Designing an antibody against guanylate kinase

The chemical problem at this site on guanylate kinase from Epsilonproteobacteria was how to cover a largely helical surface where greasy side chains lie among charges of both signs. Burying the former tends to help, while burying a charge without a partner carries a cost. All structures and outcomes here were computed, and none was measured in an experiment.

Target sequence: MHNDFNLLILSGPSGAGKSTLTKYLQEKIPKTHFSLSTTTRKPREGEVDGLHYNFVSEEEFKQGIEKGQFLEWAIVHNHYYGTSKIPVEKALKEGKIVIFDIDVQGHEILKKHYPNACSVFISTKNQEILKERLLLRGTDSKETIEKRLINAYKEMQCLESFDYLIINEDLEKSKEIILSIAKTLVHRLKAFNFEKICKAWKNETL

Starting antibody Fv: VH: EVQLVESGGGLVQPGGSLRLSCAASGFTVSDYIMHWVRQAPGKGLEWVASILRLFGVTYYADSVKGRFTISADTSKNTAYLQMNSLRAEDTAVYYCAREGAWYFDYWGQGTLVTVSS VL: DIQMTQSPSSLSASVGDRVTITCRASQRVDGNLYVAWYQQKPGKAPKLLIYSAIFLASGVPSRFSGSRSGTDFTLTISSLQPEDFATYYCQQDSIFYPPTFGQGTKVEIK

This is the structural model for those sequences.
């Protein structure tokens, strides 16, 4: 039986600190699984299959789509990216917390499939801080940064669909908050069988 | 309640000018990407221009660049389309629309612009 | 720019029929494909039906659904009703390309 109460979805603009918070969760919670994306692009220098991405051929990815093996997918820079269903289901059967780092559209797709998943939007304090971080990367033109900022503004308009918001100003405080959220995932009342608990409490045969 | 009301359409000769208005209520115009979309008689929808006033950015379709100017006045909560050097092929119903997150969630009723001699 | 090729350009169907309309993007786009479907009745403004390719807009009847496969997008009306007589448009919006619309599909009730 799938337990979608163990699913933790992180979304938010690039540069908001999602990867740092994800690493922190993996260090502090013994039974975690980070849901690794599958991609058809070739590994870049320093990237390792199974660690950074699951690298597959375009034919393999398309076969996976046809067989319903992806929870979500997208095309980015002419390459497929997606979240494989089987590793997530395996981790859930093992009682692990499954962590996703996906965009707001992927979040909507996952919530449709797993309505009890917990979702957290990670943001900067404001758009000026995000702009500063994008400029410091030094990889994009001014026109491209403008379009990325407009896209981030559209992402912020999706906040109402999330369960939590973290404005990541103080990293140590953000770590404390995300850890608290992760530890409480399975303690939500809907995760329990009310009738079974009440019968056991009354000392009735289950 | 979100509403968009276009005005300023009419009959104009080729080479003439018109200014269209899109009065918004139920939201602040400068907080959203506002669009003009036109529909020639019996034809499909064609995107014309966009503005995000908050970021001070504008975008135009190639067919109207240099002739049309999109703007917004936050104090009147109104978006505008200044159309200059009008041509017969600019004849259309002009809609304003608000963009949510990658889709146009509210549209005005449209205003007709006819460019003919 | 991304062209959206929509088919068929028109169709006739009876009340209760299943209707399928297809839209193809001319190229793959960065990120998720942000495709919307609109309904337009004669003399009226377009009305949003489907956003993000597969999600119903608020207040839209459940007989409408959207799907995607690669660069192909589909609008389905599972059981056509008299009020569904309209023209339907697909639309893409993406980070790096201006919004573009399909040419429209006119649905006529027999």
């Amino acid at each position: 039986m799938h337990n979608d109460f163990n699913l933790l979805i992180l979304s938010g603009p690039s540069g908001a600190g999602k990867s740092t918070l994800t690493k922190y969760l993996q260090e502090k919670i013994p039974k975690t699984h980070f849901s690794l994306s599958t991609t058809t692009r070739k590994p870049r220098e320093g990237e390792v299959d199974g660690l950074h991405y699951n690298f597959v051929s375009e034919e393999e990815f398309k076969q996976g789509i046809e067989k319903g093996q992806f929870l979500e997918w997208a095309i980015v820079h002419n390459h497929y990216y997606g979240t494989s269903k089987i590793p997530v289901e395996k981790a859930l059967k093992e009682g692990k917390i499954v962590i996703f780092d996906i965009d707001v559209q992927g979040h909507e797709i996952l919530k449709k499939h797993y309505p009890n998943a917990c979702s957290v939007f990670i943001s900067t304090k404001n758009q000026e801080i995000l702009k500063e971080r994008l400029l410091l990367r030094g990889t994009d033109s001014k026109e491209t940064i403008e379009k990325r900022l407009i896209n981030a503004y559209k992402e912020m308009q999706c906040l109402e669909s999330f369960d939590y918001l973290i404005i990541n100003e103080d990293l140590e405080k953000s770590k404390e908050i995300i850890l608290s959220i992760a530890k409480t995932l399975v303690h939500r009342l809907k995760a329990f069988n009310f009738e079974k608990i009440c019968k056991a409490w009354k000392n009735e045969t289950l | 309640e979100v509403q968009l009301v276009e005005s300023g359409g009419g009959l104009v000769q080729p080479g003439g000018s018109l200014r269209l208005s899109c009065a918004a209520s139920g939201f602040t115009v400068s907080d959203y990407i506002m669009h003009w979309v036109r529909q020639a008689p019996g034809k499909g929808l064609e995107w014309v221009a966009s503005i995000l006033r908050l970021f001070g950015v504008t975008y135009y379709a190639d067919s109207v660049k240099g002739r049309f100017t999109i703007s917004a006045d936050t104090s009147k909560n109104t978006a505008y389309l200044q159309m200059n050097s009008l041509r017969a092929e600019d004849t259309a119903v002009y809609y304003c629309a608000r963009e949510g997150a990658w889709y146009f969630d509210y549209w005005g009723q449209g205003t007709l612009v006819t460019v003919s001699s | 720019d991304i062209q959206m090729t929509q088919s068929p350009s028109s169709l006739s169907a009876s009340v209760g029929d299943r209707v399928t309309i297809t839209c193809r993007a001319s190229q793959r786009v960065d990120g998720n494909l942000y495709v919307a479907w609109y309904q337009q009745k004669p003399g009226k403004a377009p009305k949003l039906l489907i956003y993000s390719a597969i999600f119903l807009a608020s207040g839209v009847p459940s007989r409408f659904s959207g799907s995607r496969s690669g660069t192909d997008f589909t609008l389905t009306i599972s059981s056509l009703q008299p009020e569904d007589f309209a023209t339907y448009y697909c639309q893409q919006d993406s980070i790096f390309y201006p919004p573009t619309f399909g040419q429209g599909t006119k649905v006529e009730i027999k």

Numbering is sequential along each chain. Residues marked heavy or light belong to the antibody, and all others to the target. Each design was built on and compared with the current lead, initially the starting antibody.

Design 1. With heavy F55P in place, the target was predicted to be engaged far worse. The phenylalanine had rested against L149, I150 and Y153, and without it no reliable complex emerged. Proline probably left this hydrophobic patch uncovered, and may also have distorted the loop.

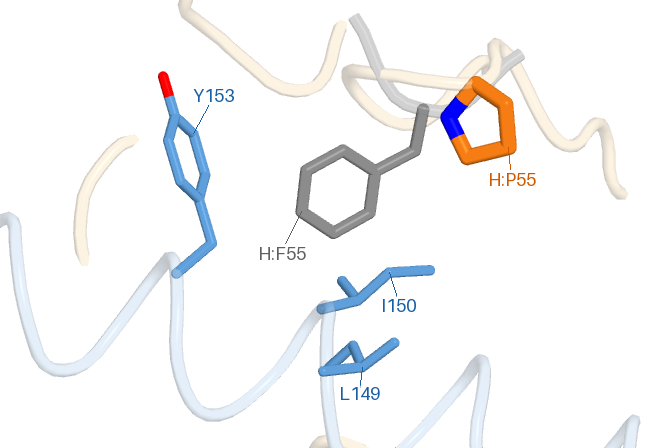
Heavy F55P overlaid on the earlier pose beside L149, I150 and Y153, with the old side chain gray, the new one orange and target residues blue. These views use one predicted model apiece and draw its polar contacts as dashes; the discussion ignores those that don't recur across predictions.

Design 2. Predicted affinity with light G31Y and light S52R was severely compromised. The glycine had grazed I75 and V76, and the serine had lain against Q105. The new binding mode was uncertain, but either larger side chain could have crowded the interface.

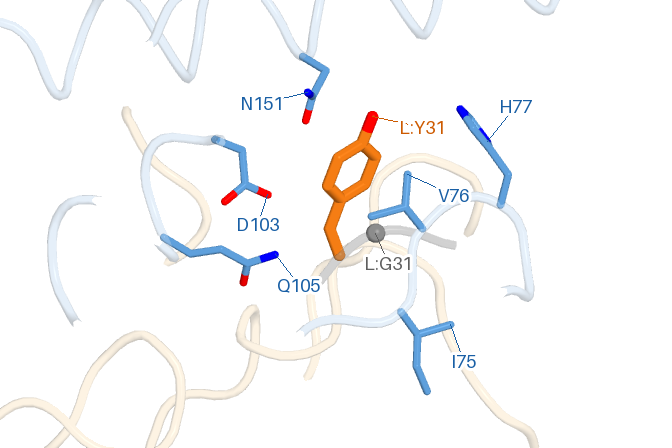
Light G31Y near I75, V76 and H77.

Design 3. Together, heavy I33V, heavy F55Y and light D93L were expected to make the antibody stick far less tightly. Heavy I33 had touched K154, light D93 had formed a salt bridge with it, and heavy F55 had covered the hydrophobic patch. No dependable pose remained. Leaving K154 without one of its acidic partners was a plausible cost, though no substitution could be singled out.

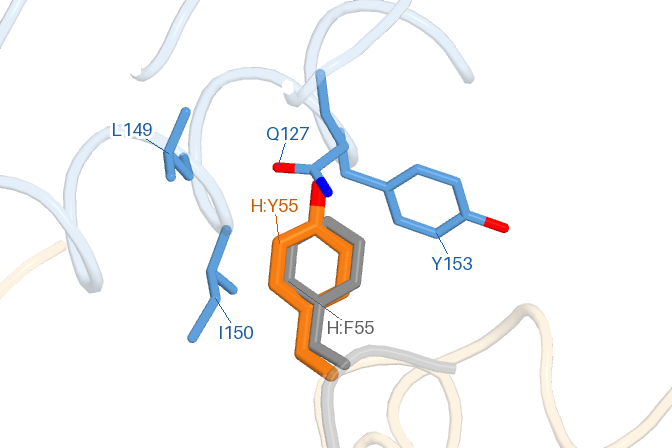
Heavy F55Y beside L149, I150 and Y153.

Design 4. With heavy W102R and light Y51S, modelled engagement was far worse. The tryptophan had contacted V104, N151, K154 and E155, hydrogen bonding to N151, while the tyrosine had lain against E108 and hydrogen bonded to it. The antibody could no longer be placed with confidence, perhaps because two broad aromatic surfaces were gone.

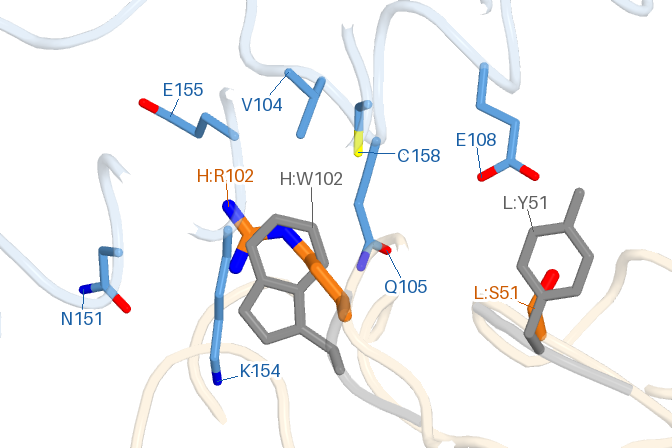
Heavy W102R and light Y51S with V104, E108, N151 and K154.

Design 5. Computed affinity for heavy W102Q, light R28S and light I95F fell sharply. Besides the tryptophan, this removed an arginine that had paired with E58 and touched I75 and Y80, and an isoleucine that had met K147 and N151. With the resulting pose uncertain, the causes could not be separated.

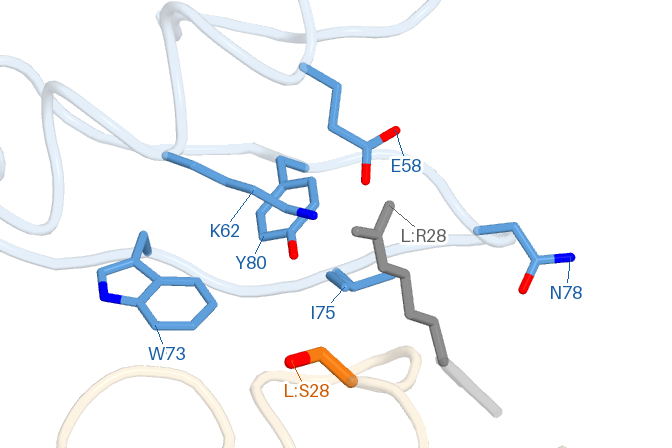
Light R28S near E58, K62, I75 and Y80.

Design 6. Heavy D31L was predicted to make the antibody stick more tightly, and this became the current lead. The backbone hydrogen bond to Y153 persisted and another formed to Q157, while heavy A101 lost contact with K154. Backbone bonds do not directly explain a preference for leucine, but shedding an unpaired charge at the interface may have helped.

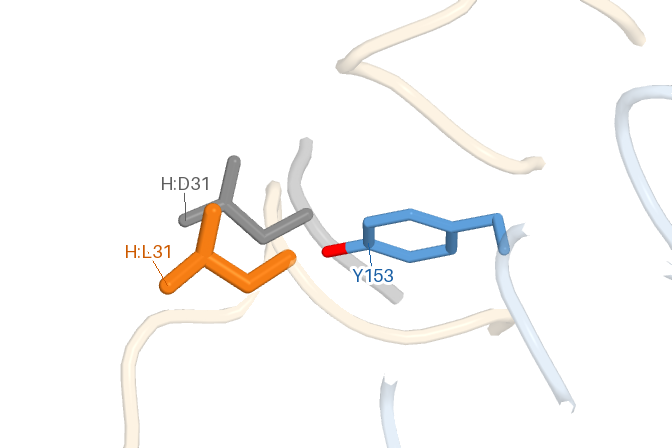
Heavy D31L beside Y153.

Design 7. With heavy Y59K, heavy W102N and light R28Q, the target was expected to be engaged far worse. Heavy Y59 had hydrogen bonded to E146 and covered I150, and the other two substitutions again removed the broad tryptophan contact and the E58 salt bridge. No trustworthy pose was found, so any of these losses could have mattered.

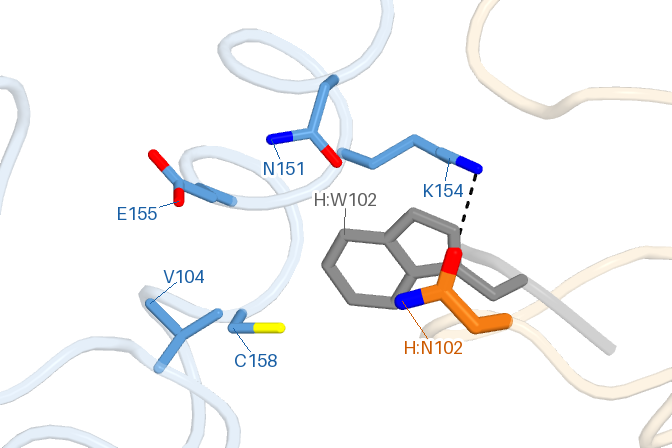
Heavy W102N among V104, N151, K154 and E155.

Design 8. Predicted affinity for heavy W102G with light F96L was badly compromised. Glycine kept none of the tryptophan's contacts. The leucine still touched K147 but lost the contact with T144 and the backbone hydrogen bond to K147. The space left empty at heavy 102 seemed the larger loss, although it was not tested alone.

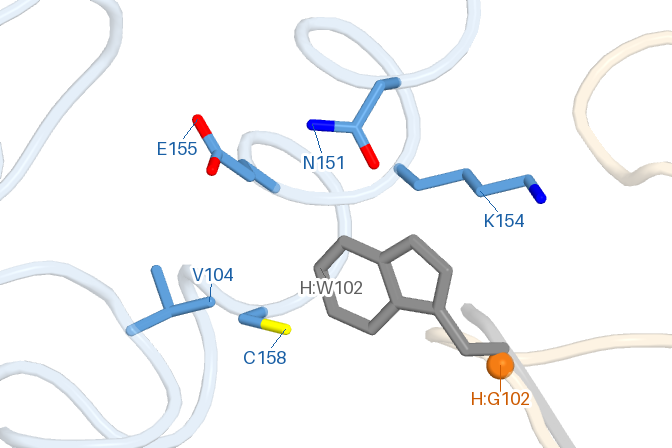
Heavy W102G among V104, N151, K154 and E155.

Design 9. Heavy V57S left the antibody sticking about as before in the prediction, so it was not kept. Valine had leaned on E146 and I150, whereas serine hydrogen bonded to E146. A polar bond apparently made up for a small nonpolar contact.

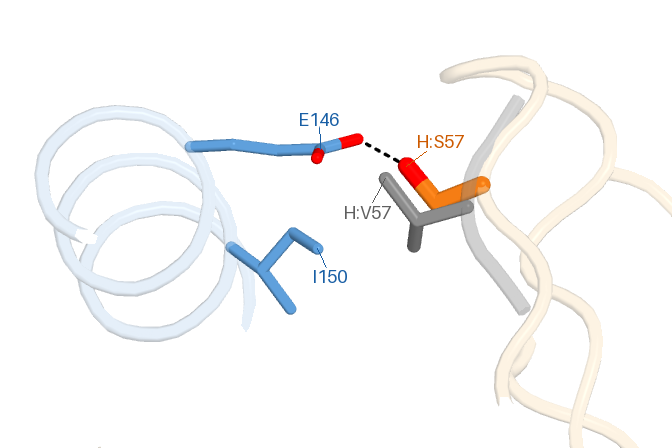
Heavy V57S beside E146 and I150.

Design 10. With heavy E99Q, heavy G100K and heavy W102F, modelled engagement was better, and all three entered the current lead. Heavy Q99 gave up the salt bridge to K154, but heavy K100 formed one with E160, where glycine had made no stable contact. Heavy F102 lost the N151 hydrogen bond yet lay against K154, E155 and C158, and heavy A101 gained a backbone hydrogen bond to Q157. The new ion pair and retained aromatic ring offered a plausible joint explanation. Tryptophan itself was evidently not required.

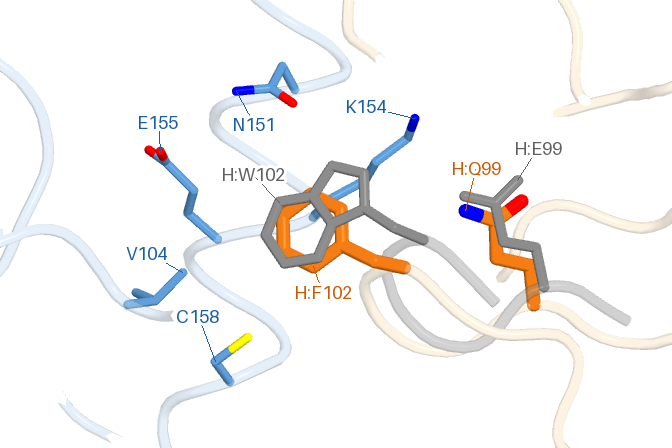
Heavy W102F and heavy E99Q near N151, K154, E155 and C158.

Design 11. Computed affinity for heavy L54M, light S52Y and light F96L was essentially unaltered, and the current lead stayed. Methionine met Y153 as leucine had, and tyrosine made fuller contact with Q105 and E108 than serine. Light L96 kept the backbone bond to K147 but lost the ring's contacts with T144, K147 and R148. Gains and losses may have cancelled. Tolerance of light F96L here also pointed toward heavy W102G as the main problem in design 8.

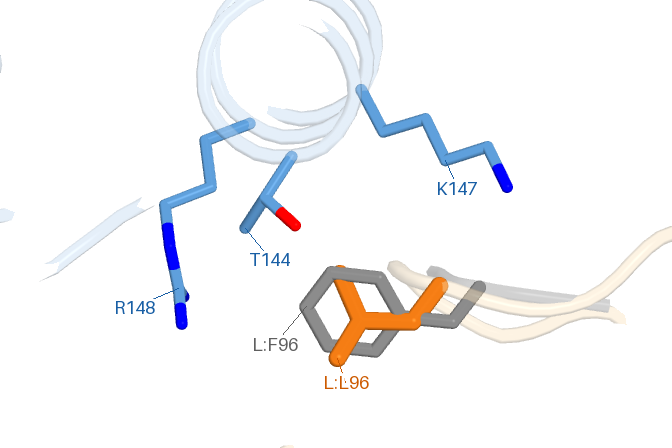
Light F96L beside T144, K147 and R148.

Design 12. Heavy L54I, heavy F102L and light Y34S were expected to make the antibody stick less tightly. Isoleucine preserved the Y153 contact, but heavy L102 touched Q105 and K154 while losing E155 and C158. Light S34 no longer reached Q105, and heavy Y59 lost its bond to E146. Shrinking two aromatic side chains probably left the interface less well filled.

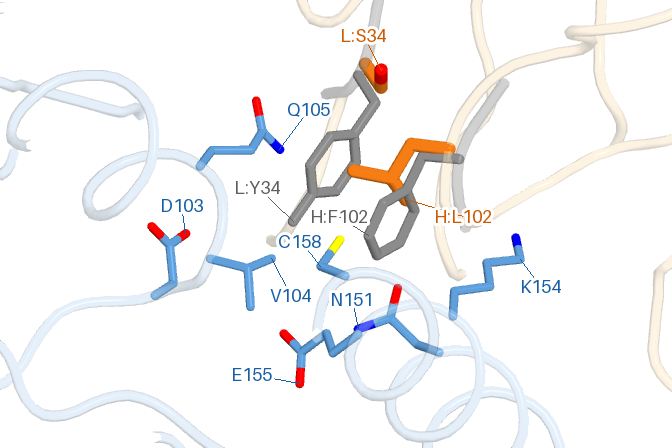
Heavy F102L and light Y34S near Q105, K154, E155 and C158.

Design 13. With light Y34R and light D93E, the target was predicted to be engaged better, and both joined the current lead. Arginine kept the Q105 contact and added a hydrogen bond to N151, though it sat near the like charge of K154. The longer glutamate retained the salt bridge to K154 and also lay against it, perhaps offsetting that repulsion. Light N32 exchanged its bond to D103 for contact with A74 and a bond to the I75 backbone. The gain belonged to the pair.

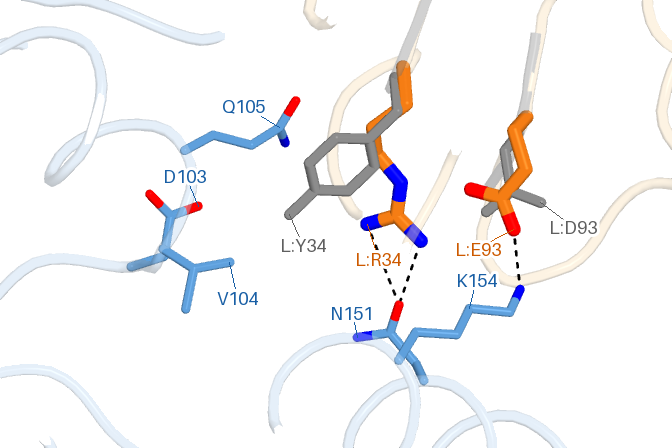
Light Y34R and light D93E near Q105, N151 and K154.

Design 14. Modelled affinity for heavy Q99D with light R28T dropped steeply. Aspartate formed a salt bridge to K154, which glutamine had only brushed. Threonine still touched I75 and removed the like charge near K62, but lost the E58 salt bridge. Light N32 also let go of A74 and I75, and heavy F102 of V104. The added ion pair apparently could not repay these losses.

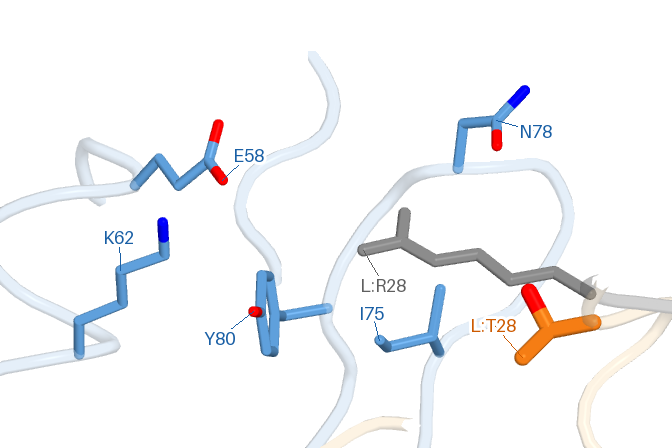
Light R28T near E58, K62 and I75.

Design 15. Heavy L31S, light R28T and light F96T were predicted to loosen the antibody's hold. Serine kept the backbone bonds to Y153 and Q157, and light T96 kept its bond to K147 while losing the ring's contacts. The E58 salt bridge vanished again, along with the light N32 contacts and a bond from light R68 to the W73 backbone. The recurrence suggested that light R28 steadied this part of the interface, though it was never changed alone.

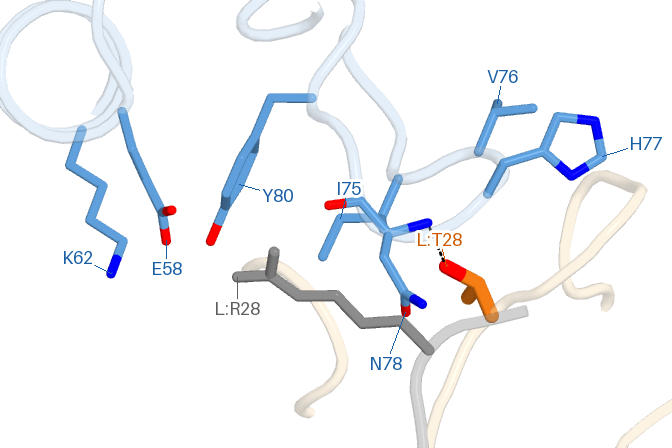
Light R28T with E58, I75, H77 and Y80.

Design 13 was the best overall, predicted to bind far better than the starting antibody and with a confidently modelled interface. It carried heavy D31L, E99Q, G100K and W102F, plus light Y34R and D93E.

Final sequence: VH: EVQLVESGGGLVQPGGSLRLSCAASGFTVSLYIMHWVRQAPGKGLEWVASILRLFGVTYYADSVKGRFTISADTSKNTAYLQMNSLRAEDTAVYYCARQKAFYFDYWGQGTLVTVSS VL: DIQMTQSPSSLSASVGDRVTITCRASQRVDGNLRVAWYQQKPGKAPKLLIYSAIFLASGVPSRFSGSRSGTDFTLTISSLQPEDFATYYCQQESIFYPPTFGQGTKVEIK

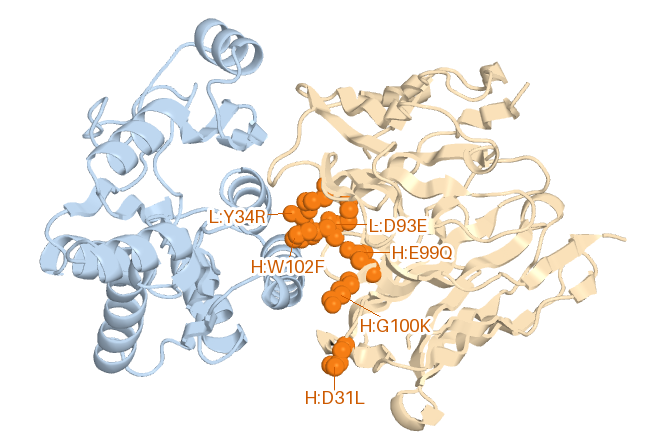
The final complex, with the target pale blue, the antibody pale orange and side chains that differ from the start as orange spheres.

The predictions favored hydrophobic cover over L149, I150 and Y153, supplied by heavy F55 with heavy L52, L54 and Y59, and an aromatic ring at heavy 102 against V104, K154, E155 and C158. Around these, they favored long charged side chains with partners: light R28 for E58, heavy K100 for E160 and light E93 for K154, with light R34 bonding to N151. Leucine was preferred to aspartate at heavy 31, while heavy 57 accepted valine or serine. The changes to avoid were proline at heavy 55 and, on evidence from combined substitutions only, a nonaromatic residue at heavy 102 or loss of the arginine at light 28.